# Nanobody variants against a DUF5615 domain-containing protein

The target is a DUF5615 domain-containing protein from Pseudomonadota.

Target sequence: MKLLLDENLSRRMLPSLEMDFPGSSQVALLGLEQVSDRRIWEYTKQRDYVIVTKDEDFHDLQAAWGYPPKVILLAMGNGSNQSIVQALCNSAEQLKRSLEDERIGLVELI

Starting nanobody, numbered sequentially along the chain: QLQLVESGGGLVQPGGSLRLSCEASGFTSDDKSMGWYRQAPGKQRELVAFIIDPTMKIYADSVKGRFTISRDNAKNTVYLQMNSLRPEDTAIYYCAKLRPGEDDPFNEENLYWGKGTPVTVSS

In silico complex, binder last:
């Protein structure tokens, strides 16, 4: 399972995510900083990324456009980069199990 | 000894809101993974929302954006805030808790069950 970090998430987290989530990236590194949400949606679908975001509006986007892509929503408040990496890595096995389920399109981390 | 006690069910009009509560008692595990299933008449029981300890929430697609699960660890209590209720949300709502060492809330054999609280959404 490879992650695509939203523009509001630091690409400096990527080295720490490589072990549990090999092949992960961030929207700036893929040239997606200034494209529409629809374009990001199609790109992530075609490349089998799971979107990681703090933006609660992804509930509505996924309701409108479906999944894939699946979404990890960070609902942890003002977490540091280290705390976000820790939450993702500590939950990695549960995230992979839950997001492989056809009935689940979105998981919230708290 | 081991109990899951639901409350907060009732009759509500479409578009209305309800808040369900479930208090867990008699459990000695530190695992706080709890959530909600529902069963409408003549239908299979389905997962609605679940907190998987320590930090993960999942929701069924049919309730996503309308229902919010939350937890008060000090009281061993899980809540389900149900907004924008629809007639198809009519069901008996069951509190459920993962057995120690389990991590799949979709496998009903992994769960302890409450008695259920009925919710009716009708005009």
């Amino acid at each position: 399972m490879k992650l695509l970090l939203d523009e509001n998430l630091s690409r400096r987290m990527l080295p720490s995510l490589e072990m549990d989530f090999p092949g992960s990236s961030q929207v700036a590194l893929l040239g997606l900083e200034q494209v529409s949400d629809r374009r990001i949606w199609e790109y992530t679908k075609q490349r089998d990324y799971v979107i990681v975001t703090k933006d609660e509006d992804f509930h509505d986007l996924q309701a409108a456009w479906g999944y894939p892509p699946k979404v990890i929503l960070l609902a942890m408040g003002n977490g540091s980069n280290q705390s976000i990496v820790q939450a993702l890595c500590n939950s990695a096995e549960q995230l992979k199990r839950s997001l492989e389920d056809e009935r689940i399109g979105l998981v919230e981390l708290i | 000894q081991l109990q899951l006690v639901e409350s907060g069910g009732g009759l509500v009009q479409p578009g209305g809101s309800l808040r369900l509560s479930c208090e867990a008692s008699g459990f000695t595990s530190d695992d706080k993974s709890m959530g909600w299933y529902r069963q409408a008449p003549g239908k299979q029981r389905e997962l609605v929302a679940f907190i998987i300890d320590p930090t993960m929430k999942i929701y069924a697609d049919s309730v996503k954006g309308r229902f919010t699960i939350s937890r008060d660890n000090a009281k061993n209590t899980v809540y389900l805030q149900m907004n924008s209720l629809r007639p198809e949300d009519t069901a008996i709502y069951y509190c459920a808790k993962l057995r120690p060492g389990e991590d799949d809330p979709f496998n009903e054999e992994n769960l302890y069950w409450g008695k259920g609280t009925p919710v009716t959404v009708s005009s």

All structures and binding outcomes here come from computation, not from experiment.

## 1. Y59L

As a result of Y59L, predicted affinity toward the target falls. The binder's Y59, in CDR2, only grazes target I104 and E108, yet with leucine the complex cannot be modelled reliably. Such light contacts do not explain the loss. The starting design is kept.

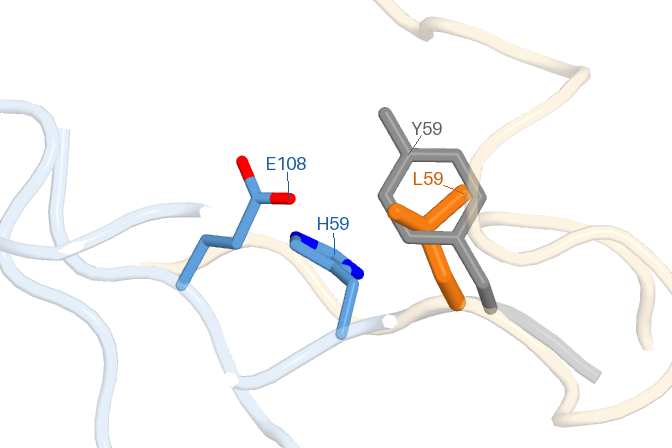
Y59L beside target H59 and E108, with the old side chain in gray, the new one in orange and target residues in blue. The close-ups each come from a single predicted structure, whose polar contacts are dashed; some don't hold up in repeat predictions, and the text doesn't count them.

## 2. I52V and D103S

The expected effect of I52V with D103S on affinity is detrimental, and neither is kept. Binder I52 in CDR2 rests against target Q94, while D103 in CDR3 lies against target R97 and forms a salt bridge with it. The variant has no dependable placement. Either the shorter side chain at 52 or the missing charge at 103 could be responsible.

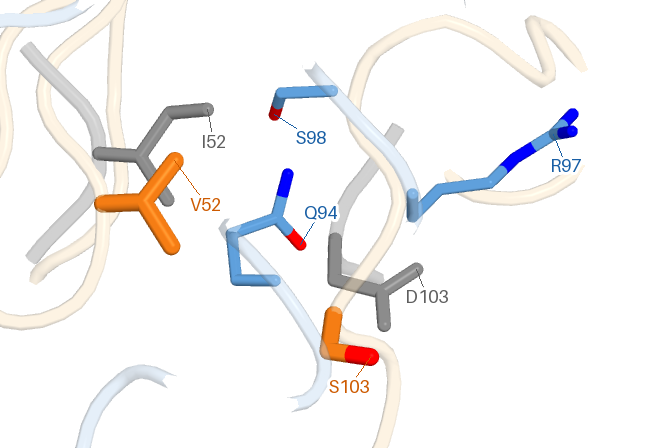
I52V and D103S with target Q94, R97 and S98.

## 3. F106W

Introduced into the binder, F106W compromises predicted affinity and is dropped. F106, in CDR3, sits against a target loop at D101, R103 and I104. With tryptophan the binding geometry becomes uncertain, perhaps because the loop cannot accommodate the larger ring.

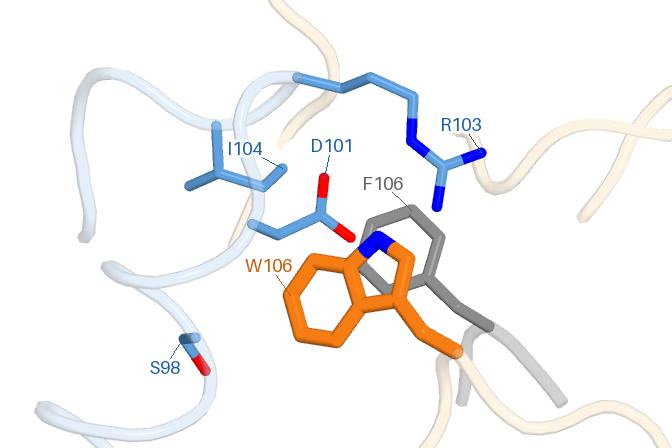
F106W with target S98, D101, R103 and I104.

## 4. Y59W and F106N

The variant carrying Y59W and F106N is predicted to be a far weaker binder than the starting design, which stays. No reliable complex emerges. Asparagine may give up the nonpolar contact that F106 makes with the target loop, and tryptophan may crowd target I104 and E108, but the two effects cannot be separated.

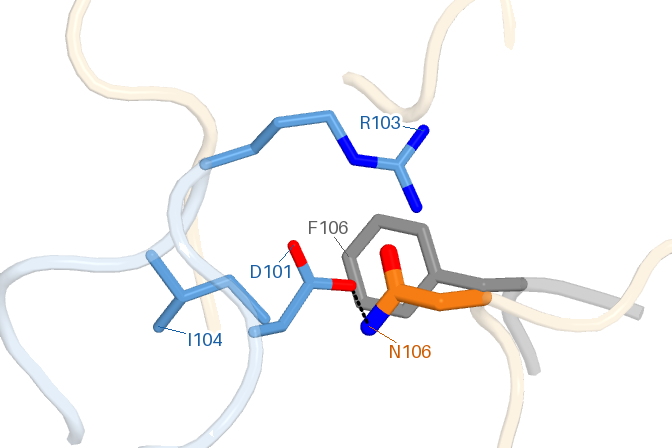
F106N with target D101, R103 and I104.

## 5. F106L

Engineered into the starting design, F106L tightens predicted binding. Leucine keeps the contacts with target D101, R103 and I104 and adds a backbone hydrogen bond to R103. A smaller side chain that is still hydrophobic may let the two loops settle closer together. This variant becomes the best design so far.

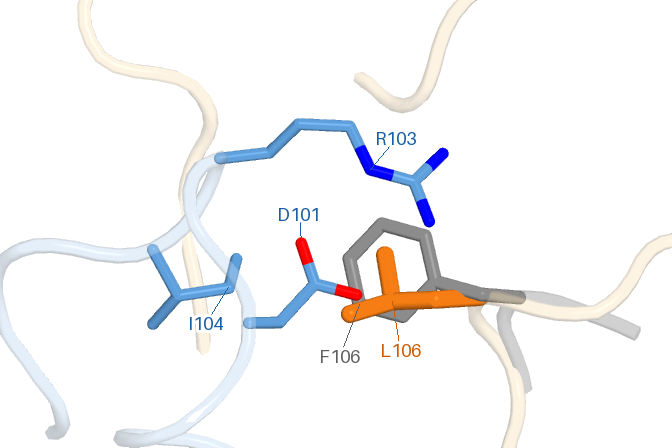
F106L with target D101, R103 and I104.

## 6. D103E

With D103E, computed affinity is essentially neither gained nor lost. Both acids form a salt bridge with target R97, which probably accounts for the tolerance. The residue's backbone hydrogen bond moves from target Q94 to R97, and its close packing against R97 disappears. The replacement is not adopted.

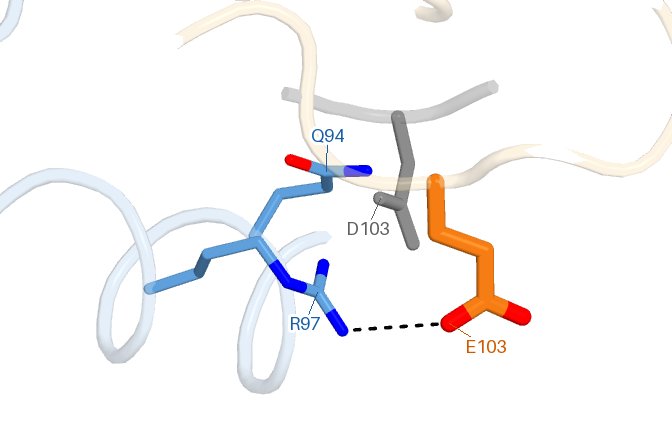
D103E with target Q94 and R97.

## 7. Y59S

No appreciable effect on affinity is expected from Y59S. In the best design so far, Y59 leans on target E108, whereas serine only brushes target I104 and L106. Binder K57 picks up packing against E108, which may compensate for the missing ring. Tyrosine stays.

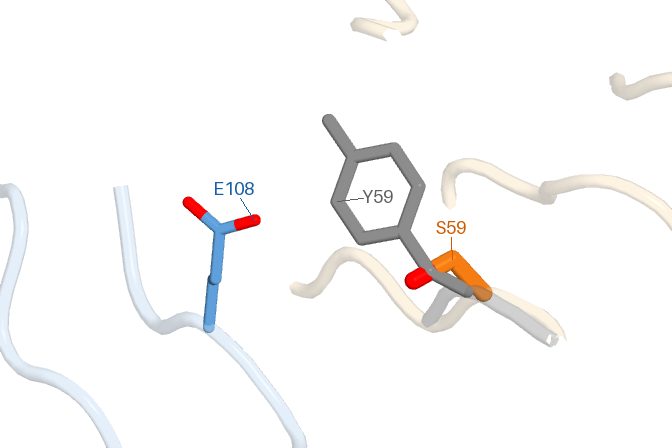
Y59S with target E108.

## 8. L106D

Placed in the binder, L106D severely compromises predicted affinity. Leucine nestles against target D101, R103 and I104, while the aspartate variant cannot be positioned with confidence. Although target R103 offers a positive charge, a carboxylate probably suits neither the hydrophobic I104 nor the acidic D101. Leucine is retained.

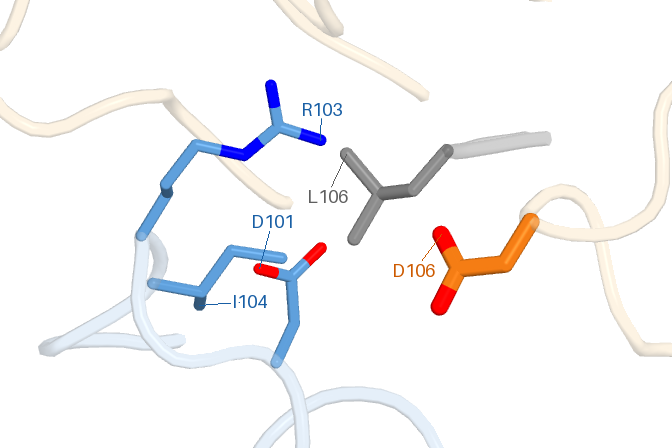
L106D with target D101, R103 and I104.

## 9. D103E and D104N

As a variant of the best design so far, D103E with D104N is predicted to be a stronger binder. The contacts of these CDR3 residues are unchanged in kind: E103 keeps the backbone hydrogen bond to target Q94 and the packing and salt bridge with R97, and N104 lies against R97 as D104 did.

Because D103E alone is neutral, the gain appears to need D104N, by itself or in combination. Removing one of two adjacent negative charges may ease repulsion within CDR3. Both replacements are carried forward.

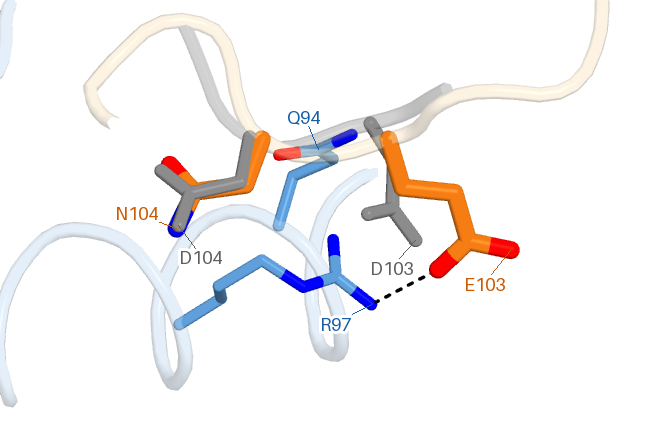
D103E and D104N with target Q94 and R97.

## 10. E102A

Built into the best design so far, E102A roughly preserves modelled binding. Neither side chain at this CDR3 position makes lasting contact with the target, which may be why the change matters little. Binder L106 gains a contact with target S98 without evident benefit, and E102 stays.

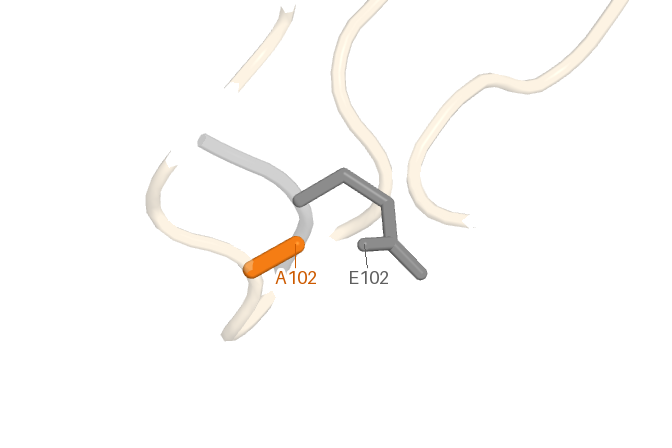
E102A, with no target residue near enough to draw.

## 11. L106F

As a result of L106F, predicted affinity drops sharply, so leucine is kept. The restored phenylalanine touches target D101, R103 and I104 but lacks leucine's backbone hydrogen bond to R103. This mirrors variant 5 and supports the idea that a compact side chain allows that bond to form.

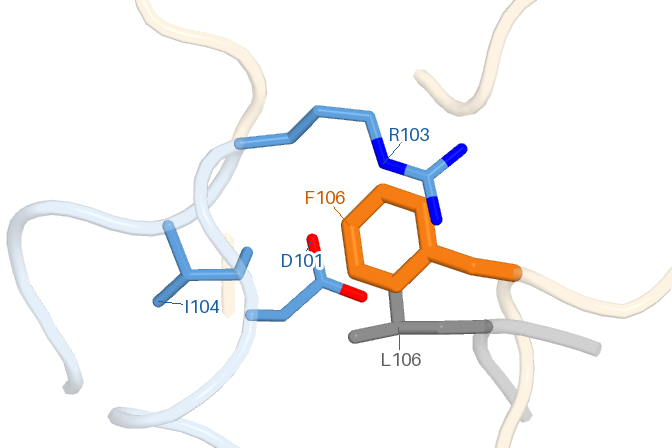
L106F with target D101, R103 and I104.

## 12. M56W

The computed effect of M56W on affinity is strongly detrimental. Binder M56, in CDR2, fits between Q94 and L95 on a target helix and V107 and L109 on a target strand. Tryptophan yields no trustworthy complex, plausibly because its rigid rings are too bulky for a groove that accepts flexible methionine. It is discarded.

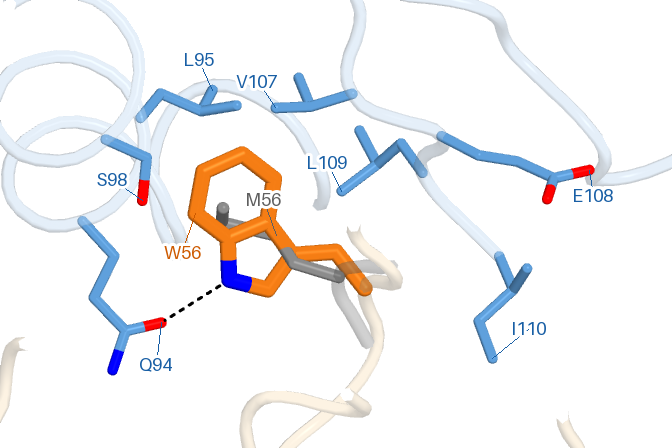
M56W with target Q94, L95, V107, L109 and their neighbors.

## 13. M56S

Introduced into the binder, M56S gives a much lower predicted affinity. Serine only skims target Q94 and V107 through I110, and no longer reaches L95. Binder E103 also loses its backbone hydrogen bond to target Q94. A small polar side chain seems to leave this largely hydrophobic groove unfilled, and methionine stays.

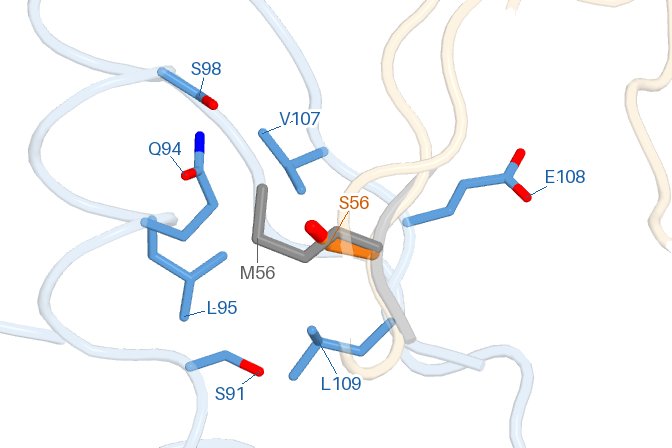
M56S with target Q94, L95, V107, L109 and nearby residues.

## 14. K57D

Compared with the best design so far, K57D is expected to be a far weaker binder. This CDR2 residue keeps its backbone-to-backbone hydrogen bond with target E108 and its contact with I110, but now puts a negative charge beside E108, making repulsion the likely cause. Elsewhere, binder I58 loses contact with target I104, and framework K64 gains one with target H59. Lysine is retained.

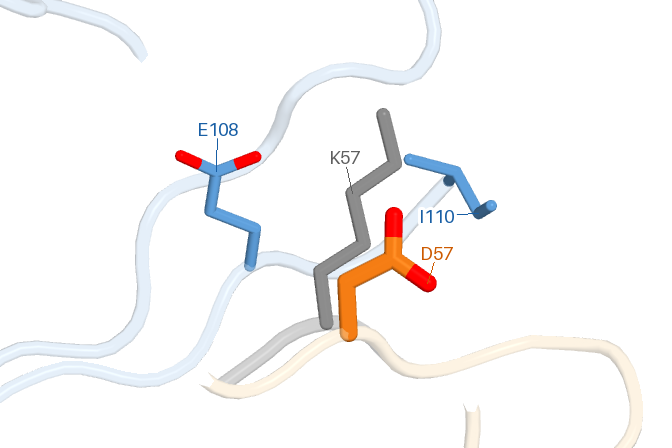
K57D with target E108 and I110.

## 15. Y59R

Engineered into the best design so far, Y59R greatly loosens predicted binding and is dropped. Arginine trades tyrosine's packing against target E108 for a salt bridge, while binder L106 loses contact with target I104. Since serine is tolerated here in an earlier background, the cost probably comes more from accommodating arginine than from removing the ring. A new salt bridge need not improve the interface as a whole.

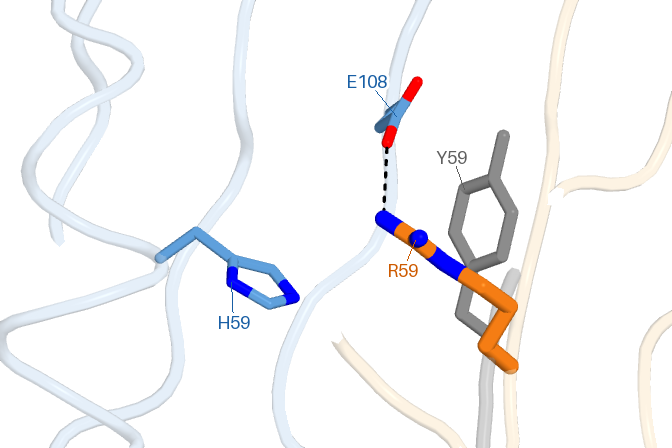
Y59R with target H59 and E108.

## 16. I58K

With I58K, modelled affinity decreases. Binder I58, in CDR2, rests on the hydrophobic target residues I104 and V107, whereas lysine lies against target S98 and hydrogen bonds to it.

The surrounding interface shifts too. Binder Y59 gains backbone hydrogen bonds with target G105 and L106 and presses against the latter, but M56 loses target L95, and framework D61 loses its hydrogen bond and packing with target Y67. The losses apparently outweigh the gains, and isoleucine stays.

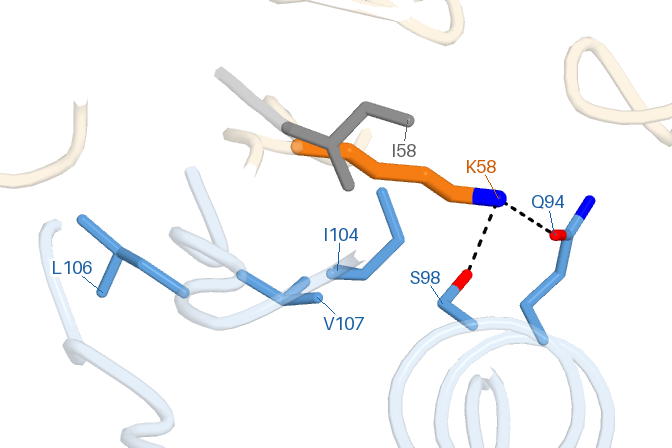
I58K with target Q94, S98, I104, L106 and V107.

## 17. M56I and L106F

The predicted effect of M56I with L106F on affinity is detrimental, and neither is kept. Binder I56 contacts the target helix at S91, Q94 and L95 but gives up V107 and L109 on the strand. F106 again lacks the hydrogen bond to target R103. The decline is smaller than for L106F alone, so it cannot be pinned on M56I, which may even soften it.

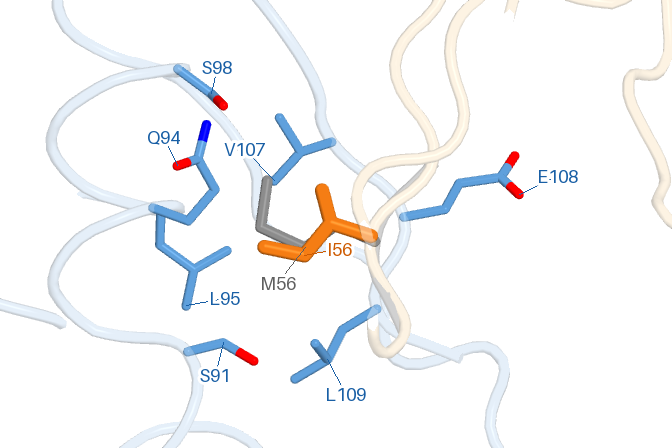
M56I with target S91, Q94, L95, V107, L109 and their neighbors.

## 18. I52D

Placed in the binder, I52D compromises computed affinity. Aspartate still touches target Q94 and adds a salt bridge with R97, while the backbone hydrogen bond of binder E103 moves from Q94 to R97. A second acid may compete with E103 for the same arginine, or be costly to shield from water. Isoleucine is retained.

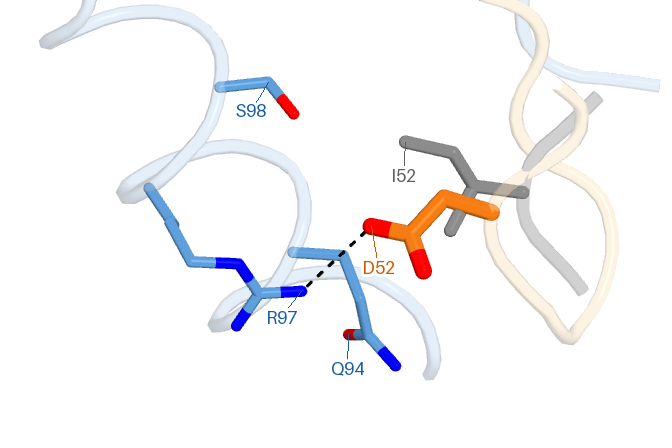
I52D with target Q94, R97 and S98.

## 19. P54D

As a variant of the best design so far, P54D is predicted to be a far stronger binder, and it is adopted. Proline at this CDR2 position has no persistent target contact, and aspartate only grazes target I110, so direct contacts do not explain the gain. Replacing proline may relax the backbone just ahead of binder T55 and K57, which pair with the target's backbone.

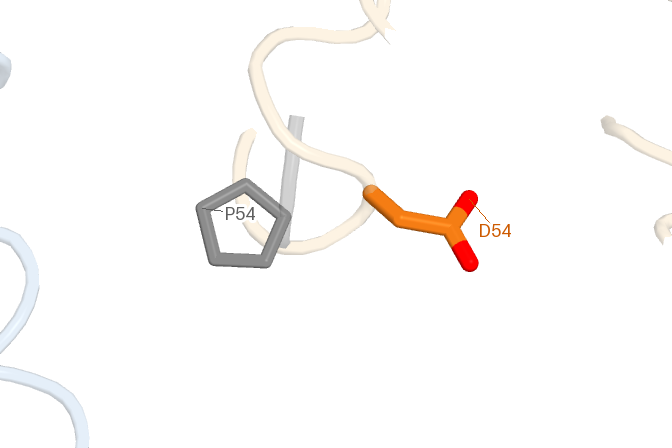
P54D, with no target residue near enough to draw.

## The resulting design

The best design overall carries P54D, D103E, D104N and F106L. It is predicted to bind far better than the starting nanobody, and its interface is modelled with confidence.

Final sequence: QLQLVESGGGLVQPGGSLRLSCEASGFTSDDKSMGWYRQAPGKQRELVAFIIDDTMKIYADSVKGRFTISRDNAKNTVYLQMNSLRPEDTAIYYCAKLRPGEENPLNEENLYWGKGTPVTVSS

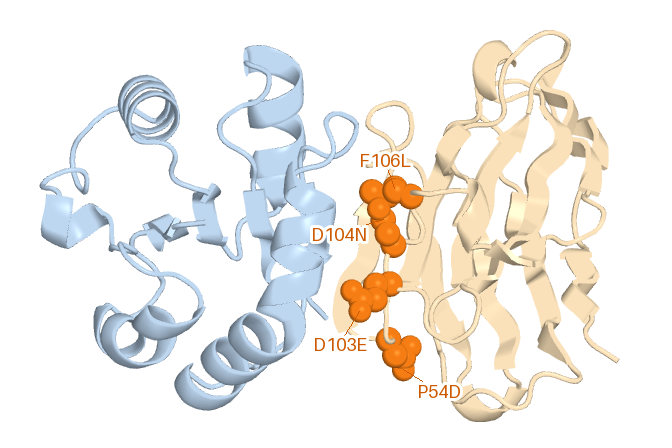
The whole complex, with the target in pale blue, the binder in pale orange and the side chains that differ from the start as orange spheres.

## What this target wants from a binder

The predictions favor a CDR2 that runs along the target's C-terminal strand, with the backbones of binder T55 and K57 hydrogen bonded to target I110 and E108. Binder position 56 suits a medium-sized hydrophobic side chain such as methionine, which spans helix and strand where serine seems too small and tryptophan too large. Isoleucine is favored at 52 and 58, lysine over an acid at 57, and aspartate over proline at 54. Position 59 accepts tyrosine or serine but fares worse with leucine or arginine. Framework D61 and K64 hydrogen bond to target Y67 and Q62, though no variant tests their importance.

In CDR3, the predictions favor an acid at 103 to pair with target R97, with glutamate beside a neutral N104 doing best. At binder position 106 they favor leucine, which combines nonpolar contact with a backbone hydrogen bond to target R103, over aromatic rings or aspartate.

They argue against putting a charge at binder positions 52, 58, 59 or 106. Each charged replacement tried there lowers predicted affinity, even when it creates a new salt bridge or hydrogen bond.